Scientist: How can a nanobody grip a site that mixes acidic side chains, hydrophobic patches and exposed strand backbone? The target is a bacterial HesB/YadR/YfhF-family protein.

Target: MIITDEAKKILEEAFVSNDCDCLKATLQKSCCGTSLVFYLGKLEDGDEPVSINGISVLMEDDVRKRAESVTITVENGELAIHDDASSGCC

Starting nanobody: EVQLLESGGGEVQPGGSLRLSCAASGFTDGYSYDSWYRQAPGKQREWVSYILQSGTTYYAESVKGRFTISRDNAKNTLYLQMSSLRAEDTAVYYCAKFTVPLELGVGGRSPAVWGQGTLVTVKP

Backbone model:
Amino acid sequence: MIITDEAKKILEEAFVSNDCDCLKATLQKSCCGTSLVFYLGKLEDGDEPVSINGISVLMEDDVRKRAESVTITVENGELAIHDDASSGCC
Amino acid sequence: EVQLLESGGGEVQPGGSLRLSCAASGFTDGYSYDSWYRQAPGKQREWVSYILQSGTTYYAESVKGRFTISRDNAKNTLYLQMSSLRAEDTAVYYCAKFTVPLELGVGGRSPAVWGQGTLVTVKP
């Protein structure tokens, strides 16, 4: 999993603005299968986040494997999430 | 609801300068950064600059060293100081405020609020 320095800075600002301290990842069902979804959250006691470029990312082991091909970057001034394992269905 | 209004556009000669303003009204909580975009006739909208709440600035290569983004938090106003203007800078300039959504999937876009635009014309 890759988080670019530019995306990191945007995420840090979002953490402050939303009173959050981590990025959480989950798998959601879609019409084409399973998709990765990221959302802002707070760490709780007993959480075991992974540090990616200084960003705390909380995800289960099977989600973590699916996220290995993910890149969070900035494209044309916008936060963008790419996953090589994702397909362009529906 | 946030509303954005750009001003300061106009005609200028090559090598000239303009300062664009973007006044924000309403609640701006939850927005992570402020941006300038531009759209030339017949082209896609392109990113120009953004500024984080921390004050860190980023610029497109085409404007680096010529344009300066800044913000006055007391007035809720975003600025773009444009210098050494060229014909290729002719466009409608838009300000935008972006949130990083509480939830975003692969291929999704961060929600944003856009202004109506202000025209900048660099005449030879």
């Amino acid at each position: 999993m890759i988080i670019t320095d530019e995306a990191k800075k945007i995420l840090e600002e979002a953490f402050v603005s939303n009173d959050c301290d981590c990025l959480k990842a989950t798998l959601q069902k879609s019409c084409c299968g399973t998709s990765l979804v990221f959302y802002l959250g707070k760490l709780e006691d007993g959480d075991e986040p992974v540090s990616i470029n200084g960003i705390s990312v909380l995800m289960e082991d099977d989600v973590r494997k699916r996220a290995e091909s993910v890149t969070i970057t900035v494209e044309n001034g916008e936060l963008a999430i790419h996953d090589d394992a994702s397909s362009g269905c529906c | 609801e946030v509303q954005l209004l750009e001003s300061g556009g106009g005609e200028v000669q090559p090598g000239g300068s303009l300062r664009l303003s973007c006044a924000a009204s309403g609640f701006t909580d939850g927005y992570s950064y402020d941006s300038w975009y531009r759209q030339a006739p017949g082209k896609q909208r392109e990113w120009v600059s953004y500024i984080l709440q921390s004050g860190t600035t980023y610029y497109a290569e085409s404007v680096k060293g010529r344009f300066t983004i800044s913000r006055d938090n007391a007035k809720n106003t975003l600025y773009l100081q444009m210098s050494s203007l060229r014909a290729e800078d002719t466009a409608v300039y838009y300000c935008a405020k972006f949130t990083v959504p509480l939830e975003l999937g692969v291929g999704g876009r961060s929600p944003a609020v856009w202004g109506q635009g202000t025209l900048v014309t660099v005449k030879p």

Colleague: All structures and binding effects here are computed estimates, untested by experiment. Each step edits the parent sequence, the best so far. Numbering runs sequentially along each chain; edited residues are the binder's, and their partners the target's.

Scientist: Take Ser32 to Phe in CDR1, with Glu103 to Ile and Gly107 to Trp in CDR3. Ser32 touches Ala14; Glu103 meets Gln28, Val37 and Tyr39; Gly107 pairs backbones with Ile81.

Colleague: Predicted affinity is far lower, with no reliable pose. Bulky rings may not fit these small positions.

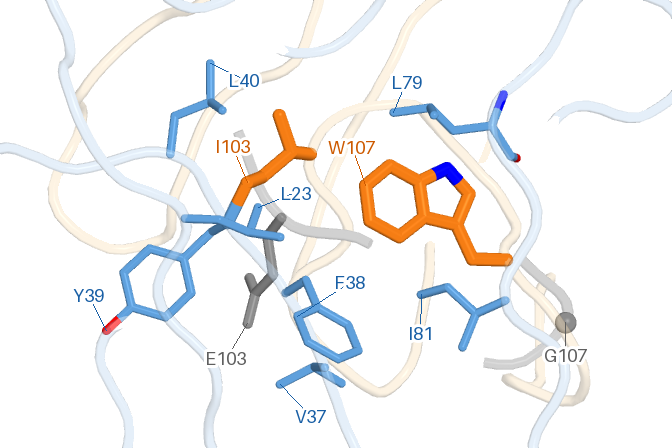
Glu103 to Ile and Gly107 to Trp near target Val37, Tyr39 and Ile81, with old side chains gray, new orange and target blue. Dashes in these pictures mark polar contacts in a single prediction; the description keeps to bonds found in a majority of the models.

Scientist: And Tyr33 to Gln, Leu104 to Ile and Val106 to Phe? The originals hydrogen-bond to the backbones of Gly77, Phe38 and Leu36, respectively.

Colleague: Binding is far less likely, by the model. No dependable complex emerges to show why.

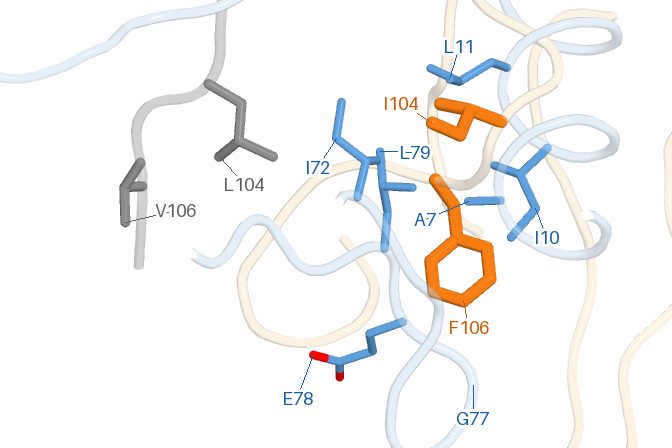
Val106 to Phe and Leu104 to Ile, overlaid on the parent pose, with target Ile10 and Leu79.

Scientist: What about Val100 to Gly, Leu102 to Met and Arg109 to Asn? Val100 touches Ala14 and Leu79, Leu102 meets Leu40, and Arg109 salt-bridges Glu78.

Colleague: It is predicted to bind far more weakly, its placement uncertain. Losing hydrophobic bulk and a charge pair could both contribute.

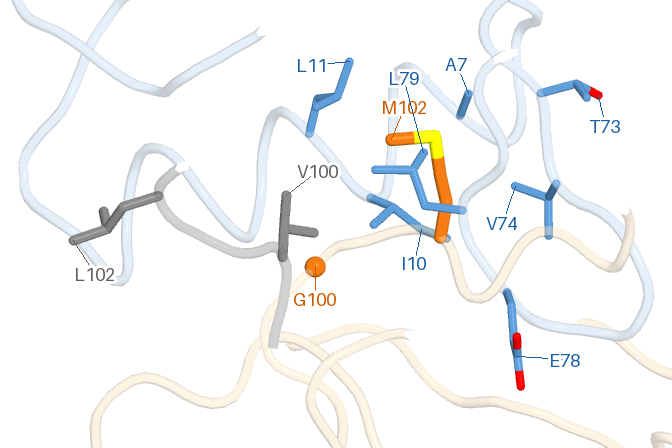
Leu102 to Met and Val100 to Gly, overlaid on the parent pose, with target Ile10 and Leu79.

Scientist: Consider Tyr31 to Asn, Val100 to Leu and Leu104 to Met. Tyr31 grazes Ser17, Val100 touches Ala14 and Leu79, and Leu104 rests against Ile81.

Colleague: Predicted affinity is higher, so all three carry forward. Asn31 hydrogen-bonds to Asn18, Leu100 meets Glu13 and Ala14, and Met104 reaches both Leu79 and Ile81. Flexible methionine may suit that hydrophobic patch, though its contribution isn't isolated.

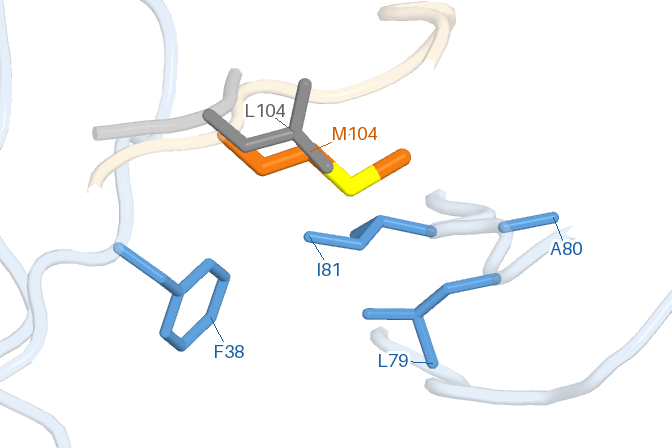
Leu104 to Met beside target Phe38, Leu79 and Ile81.

Scientist: Then Asn31 to Tyr and Met104 to Leu, reversing two of those, plus Phe98 to Ser? Phe98 lies against Glu78.

Colleague: Predicted affinity is far lower, without a trustworthy pose. Both restored residues are tolerated in the starting design, so suspicion falls on losing the ring.

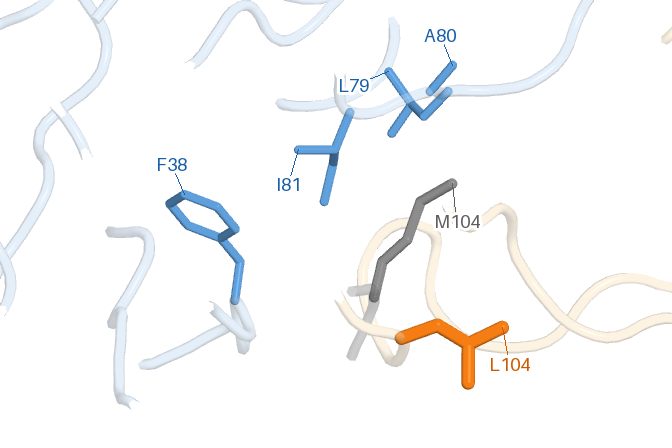
Met104 to Leu beside target Phe38, Leu79 and Ile81.

Scientist: How about Gln53 to Arg in CDR2, Leu100 to Val and Leu102 to Pro? Gln53 and Leu100 contact Glu13; Leu102 pairs backbones with Leu40.

Colleague: The model makes binding far less likely and leaves the pose unresolved. Proline lacks an amide hydrogen and could disrupt that pairing.

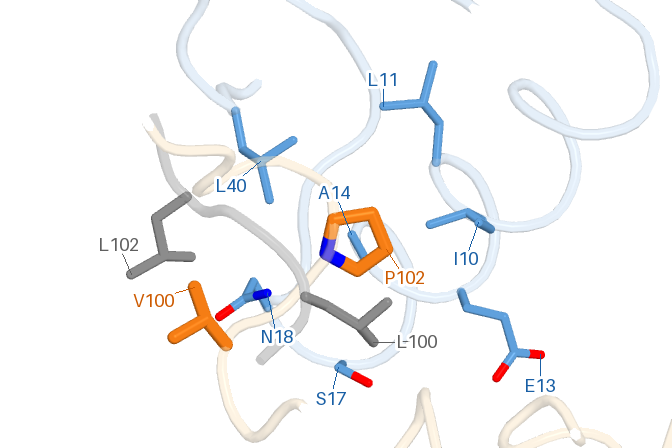
Leu100 to Val and Leu102 to Pro, overlaid on the parent pose, with target Ala14 and Leu40.

Scientist: And Tyr33 to Val, Met104 to Asp and Gly105 to Phe? Tyr33 bonds to Gly77, Met104 covers Leu79 and Ile81, and Gly105 skims Val37.

Colleague: Predicted binding is far weaker, with no convincing arrangement. Burying a carboxylate among hydrophobic residues is one plausible cost.

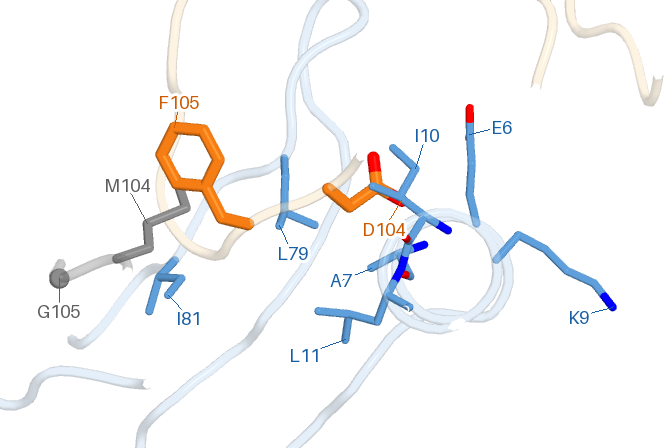
Met104 to Asp and Gly105 to Phe, overlaid on the parent pose, with target Leu79 and Ile81.

Scientist: Take Tyr58 to Ala and Leu100 to Val. Tyr58 touches Glu6; Leu100 touches Glu13 and Ala14.

Colleague: This is predicted to bind more tightly and becomes the parent sequence. Ala58 hardly reaches Glu6, Val100 keeps Ala14, and binder Leu52 gains Ile10. Smaller side chains may let the target helix settle better.

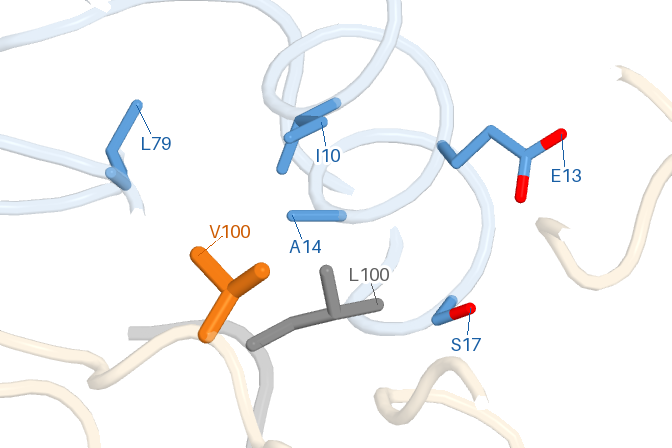
Leu100 to Val near target Glu13 and Ala14.

Scientist: What of Asn31 to Tyr and Gly105 to Tyr? Asn31 now only grazes Ala14, Ser17 and Asn18; Gly105 skims Leu36, Val37 and Ile81.

Colleague: Predicted affinity is about unchanged, so neither is kept. Neither ring makes firm contact, which may explain it.

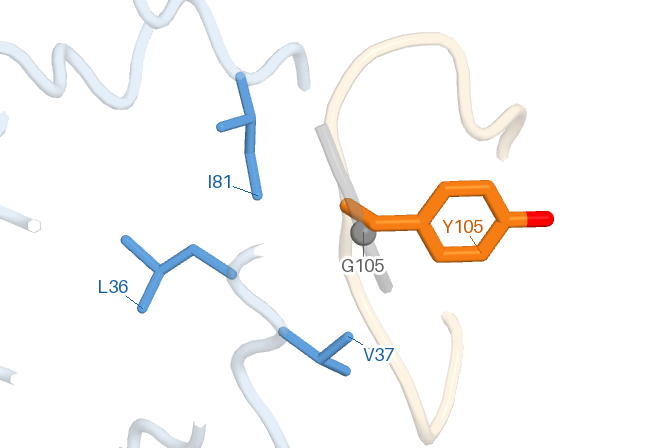
Gly105 to Tyr near target Leu36, Val37 and Ile81.

Scientist: And Gly30 to Pro with Ser110 to Thr? Their backbones bond to Ser17 and Glu78, respectively.

Colleague: Modelled binding is similar, and the parent sequence stays. Pro30 keeps its bond, while Thr110 bonds to Leu79's backbone instead, apparently an even trade.

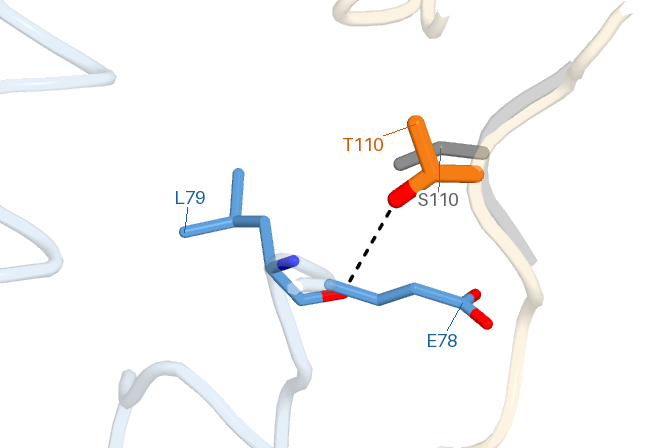
Ser110 to Thr beside target Glu78 and Leu79.

Scientist: Consider Gln53 to Asn, Phe98 to Lys and Met104 to Ala. Gln53 bonds to Glu13, Phe98 touches Glu78, and Met104 meets Phe38 and Ile81.

Colleague: Predicted affinity is lower. Lys98 salt-bridges Glu78, but Asn53 loses its bond, and Ala104 loses both partners. The charge pair seems insufficient compensation.

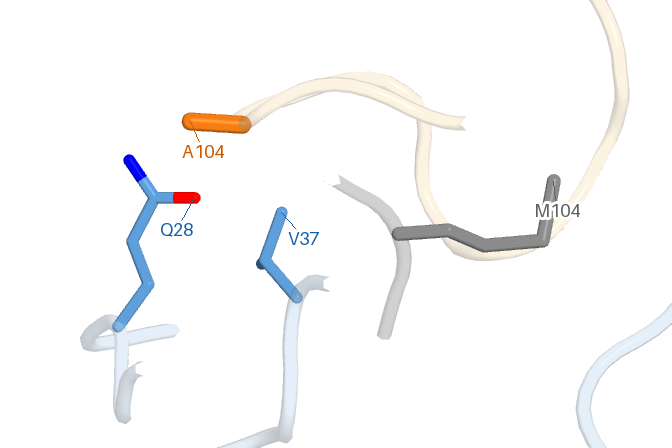
Met104 to Ala near target Gln28 and Val37, with the parent overlaid on the new pose.

Scientist: What about Asn31 to Pro and Glu103 to Tyr? Asn31 grazes the helix; Glu103 lies against Val37 and Tyr39.

Colleague: It is less likely to bind, by the model. Pro31 contacts Ser17 and Asn18, and Tyr103 bonds to Gln28. Losing the Tyr39 contact and binder Gly30's bond to Ser17 may outweigh that.

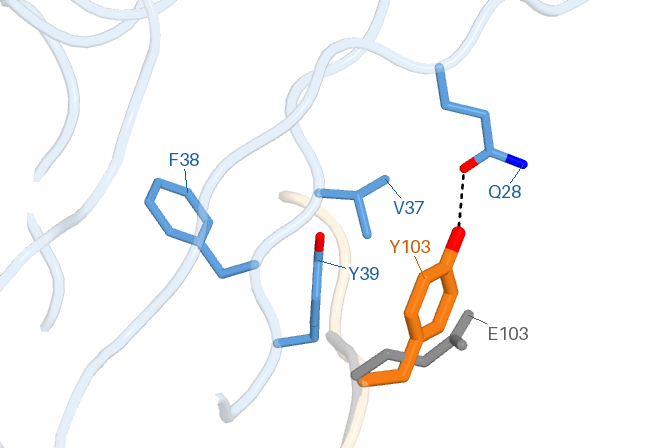
Glu103 to Tyr near target Gln28, Val37 and Tyr39.

Scientist: And Asn31 to Tyr, Phe98 to Leu and Val106 to Ser? Asn31 brushes the helix, Phe98 touches Glu78, and Val106 covers Ile81, His82 and Asp83.

Colleague: Predicted affinity is lower. Tyr31 bonds to Glu13 and Ser106 pairs backbones with Leu36, but the packing at 98 and 106 largely disappears, probably the greater cost.

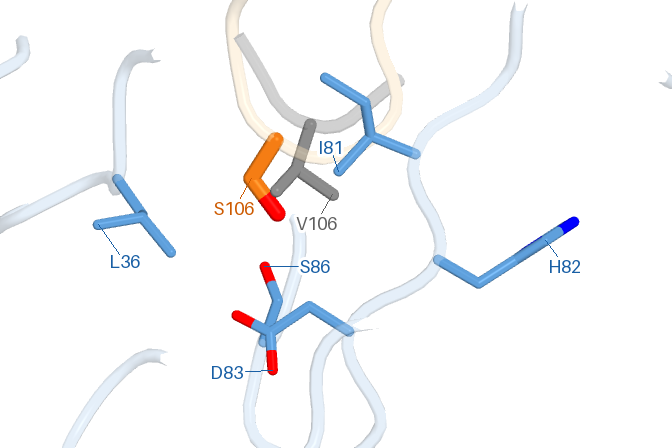
Val106 to Ser near target Leu36, Ile81 and Asp83.

Scientist: Suppose Glu103 to Tyr comes with Asn31 to Thr and Ser54 to Tyr. Ser54 bonds to Glu13 through both backbone and hydroxyl.

Colleague: That variant is predicted to bind more weakly. Tyr103 retains Val37 and Tyr39, Thr31 makes little contact, and Tyr54 trades the side-chain bond for packing. A small hydroxyl may suit Glu13 better.

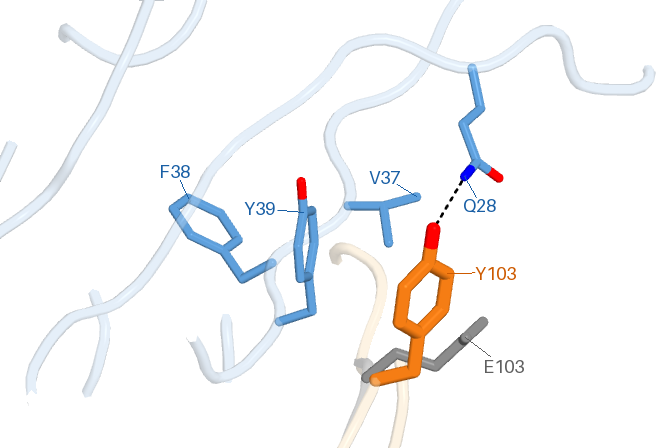
Glu103 to Tyr beside target Val37, Phe38 and Tyr39.

Scientist: Take Gly30 to Tyr, with Leu52 to Phe and Thr56 to Met in CDR2. Gly30 bonds to Ser17; Leu52 meets Lys9, Ile10 and Glu13; Thr56 grazes Lys9.

Colleague: Binding is less likely, by the model. Tyr30 loses the bond, Phe52 loses Lys9, and Met56 finds no stable partner. Binder Tyr50 also leaves Glu6, suggesting the added bulk disturbs the fit along the helix.

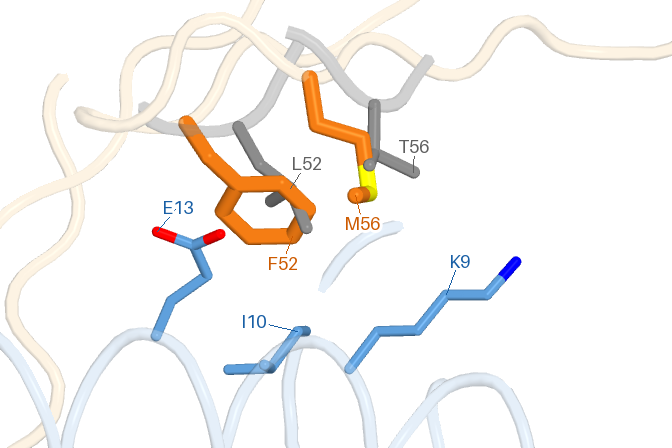
Leu52 to Phe and Thr56 to Met near target Lys9, Ile10 and Glu13.

Scientist: How about Asn31 to Tyr, Gly105 to Tyr and Ser110 to Leu? Asn31 and Gly105 make only glancing contacts; Ser110's backbone bonds to Glu78.

Colleague: Predicted affinity is far higher, making this the parent sequence. Leu110 keeps the bond and rests against Glu78 and Leu79, Tyr31 bonds to Glu13 while lying along the helix, and Tyr105 meets Val37. The two tyrosines alone changed little, so Leu110 makes the difference here, perhaps by seating CDR3 so both rings engage.

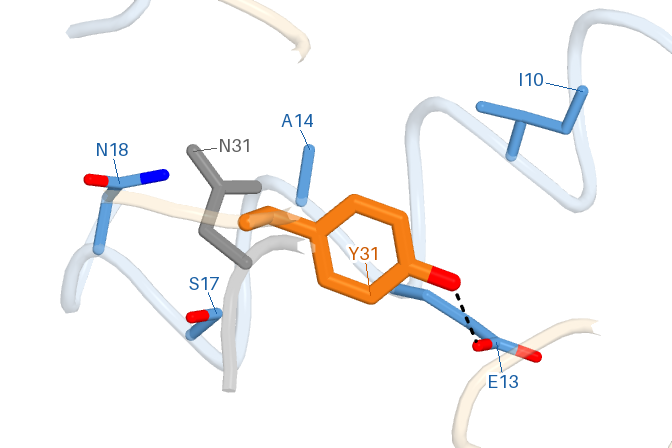
Asn31 to Tyr near target Glu13, Ala14 and Ser17.

Scientist: And Phe98 to Lys, Pro101 to Ile and Leu102 to Phe? Phe98 touches Glu78, Pro101 skims Leu40, and Leu102 meets Asn18 and Leu40.

Colleague: It is predicted to bind far more weakly. Lys98 salt-bridges Glu78, but Ile101 has no lasting contact, and Phe102 shifts to Tyr39. Losing the backbone pairing with Leu40 may loosen the loop.

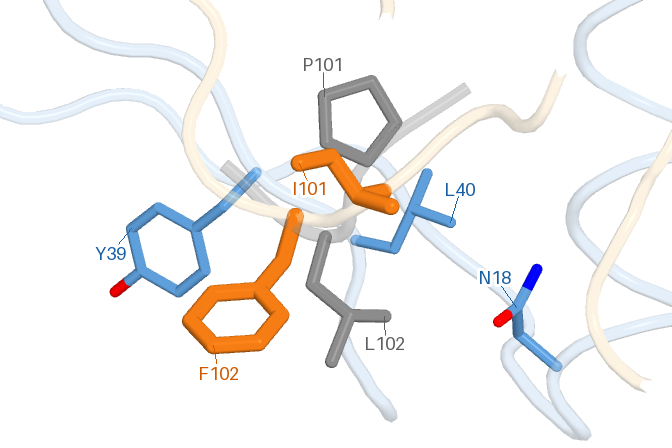
Leu102 to Phe and Pro101 to Ile near target Asn18, Tyr39 and Leu40.

Scientist: Which design is best overall?

Colleague: The current parent sequence, predicted to bind far more tightly than the start. It carries Tyr58 to Ala, Leu104 to Met, Gly105 to Tyr and Ser110 to Leu.

Final nanobody: EVQLLESGGGEVQPGGSLRLSCAASGFTDGYSYDSWYRQAPGKQREWVSYILQSGTTAYAESVKGRFTISRDNAKNTLYLQMSSLRAEDTAVYYCAKFTVPLEMYVGGRLPAVWGQGTLVTVKP

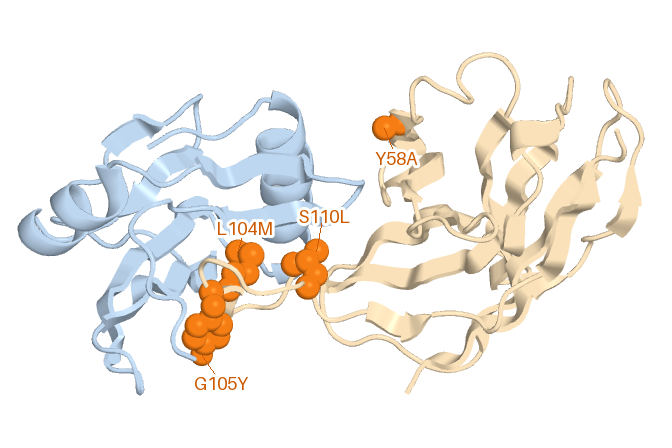
The final complex, target pale blue and binder pale orange, with side chains that differ from the start as orange spheres.

Scientist: So what does this target want?

Colleague: The predictions favor a CDR3 that pairs its backbone with the target's strands through Leu102, Met104 and Gly107. They favor medium hydrophobic side chains at 100, 102, 104, 106 and 110, Tyr105 against Val37, and Phe98 and Arg109 around Glu78. Along the helix, hydroxyls on Tyr31, Tyr50 and Ser54 meet the target's glutamates, while Tyr33 bonds to exposed backbone nearby.

Because edits came in groups, the cautions are inferences: avoid proline or a ring at 102, a charged or tiny residue at 104, losing the ring at 98, and added bulk at 32, 52, 54 or 107.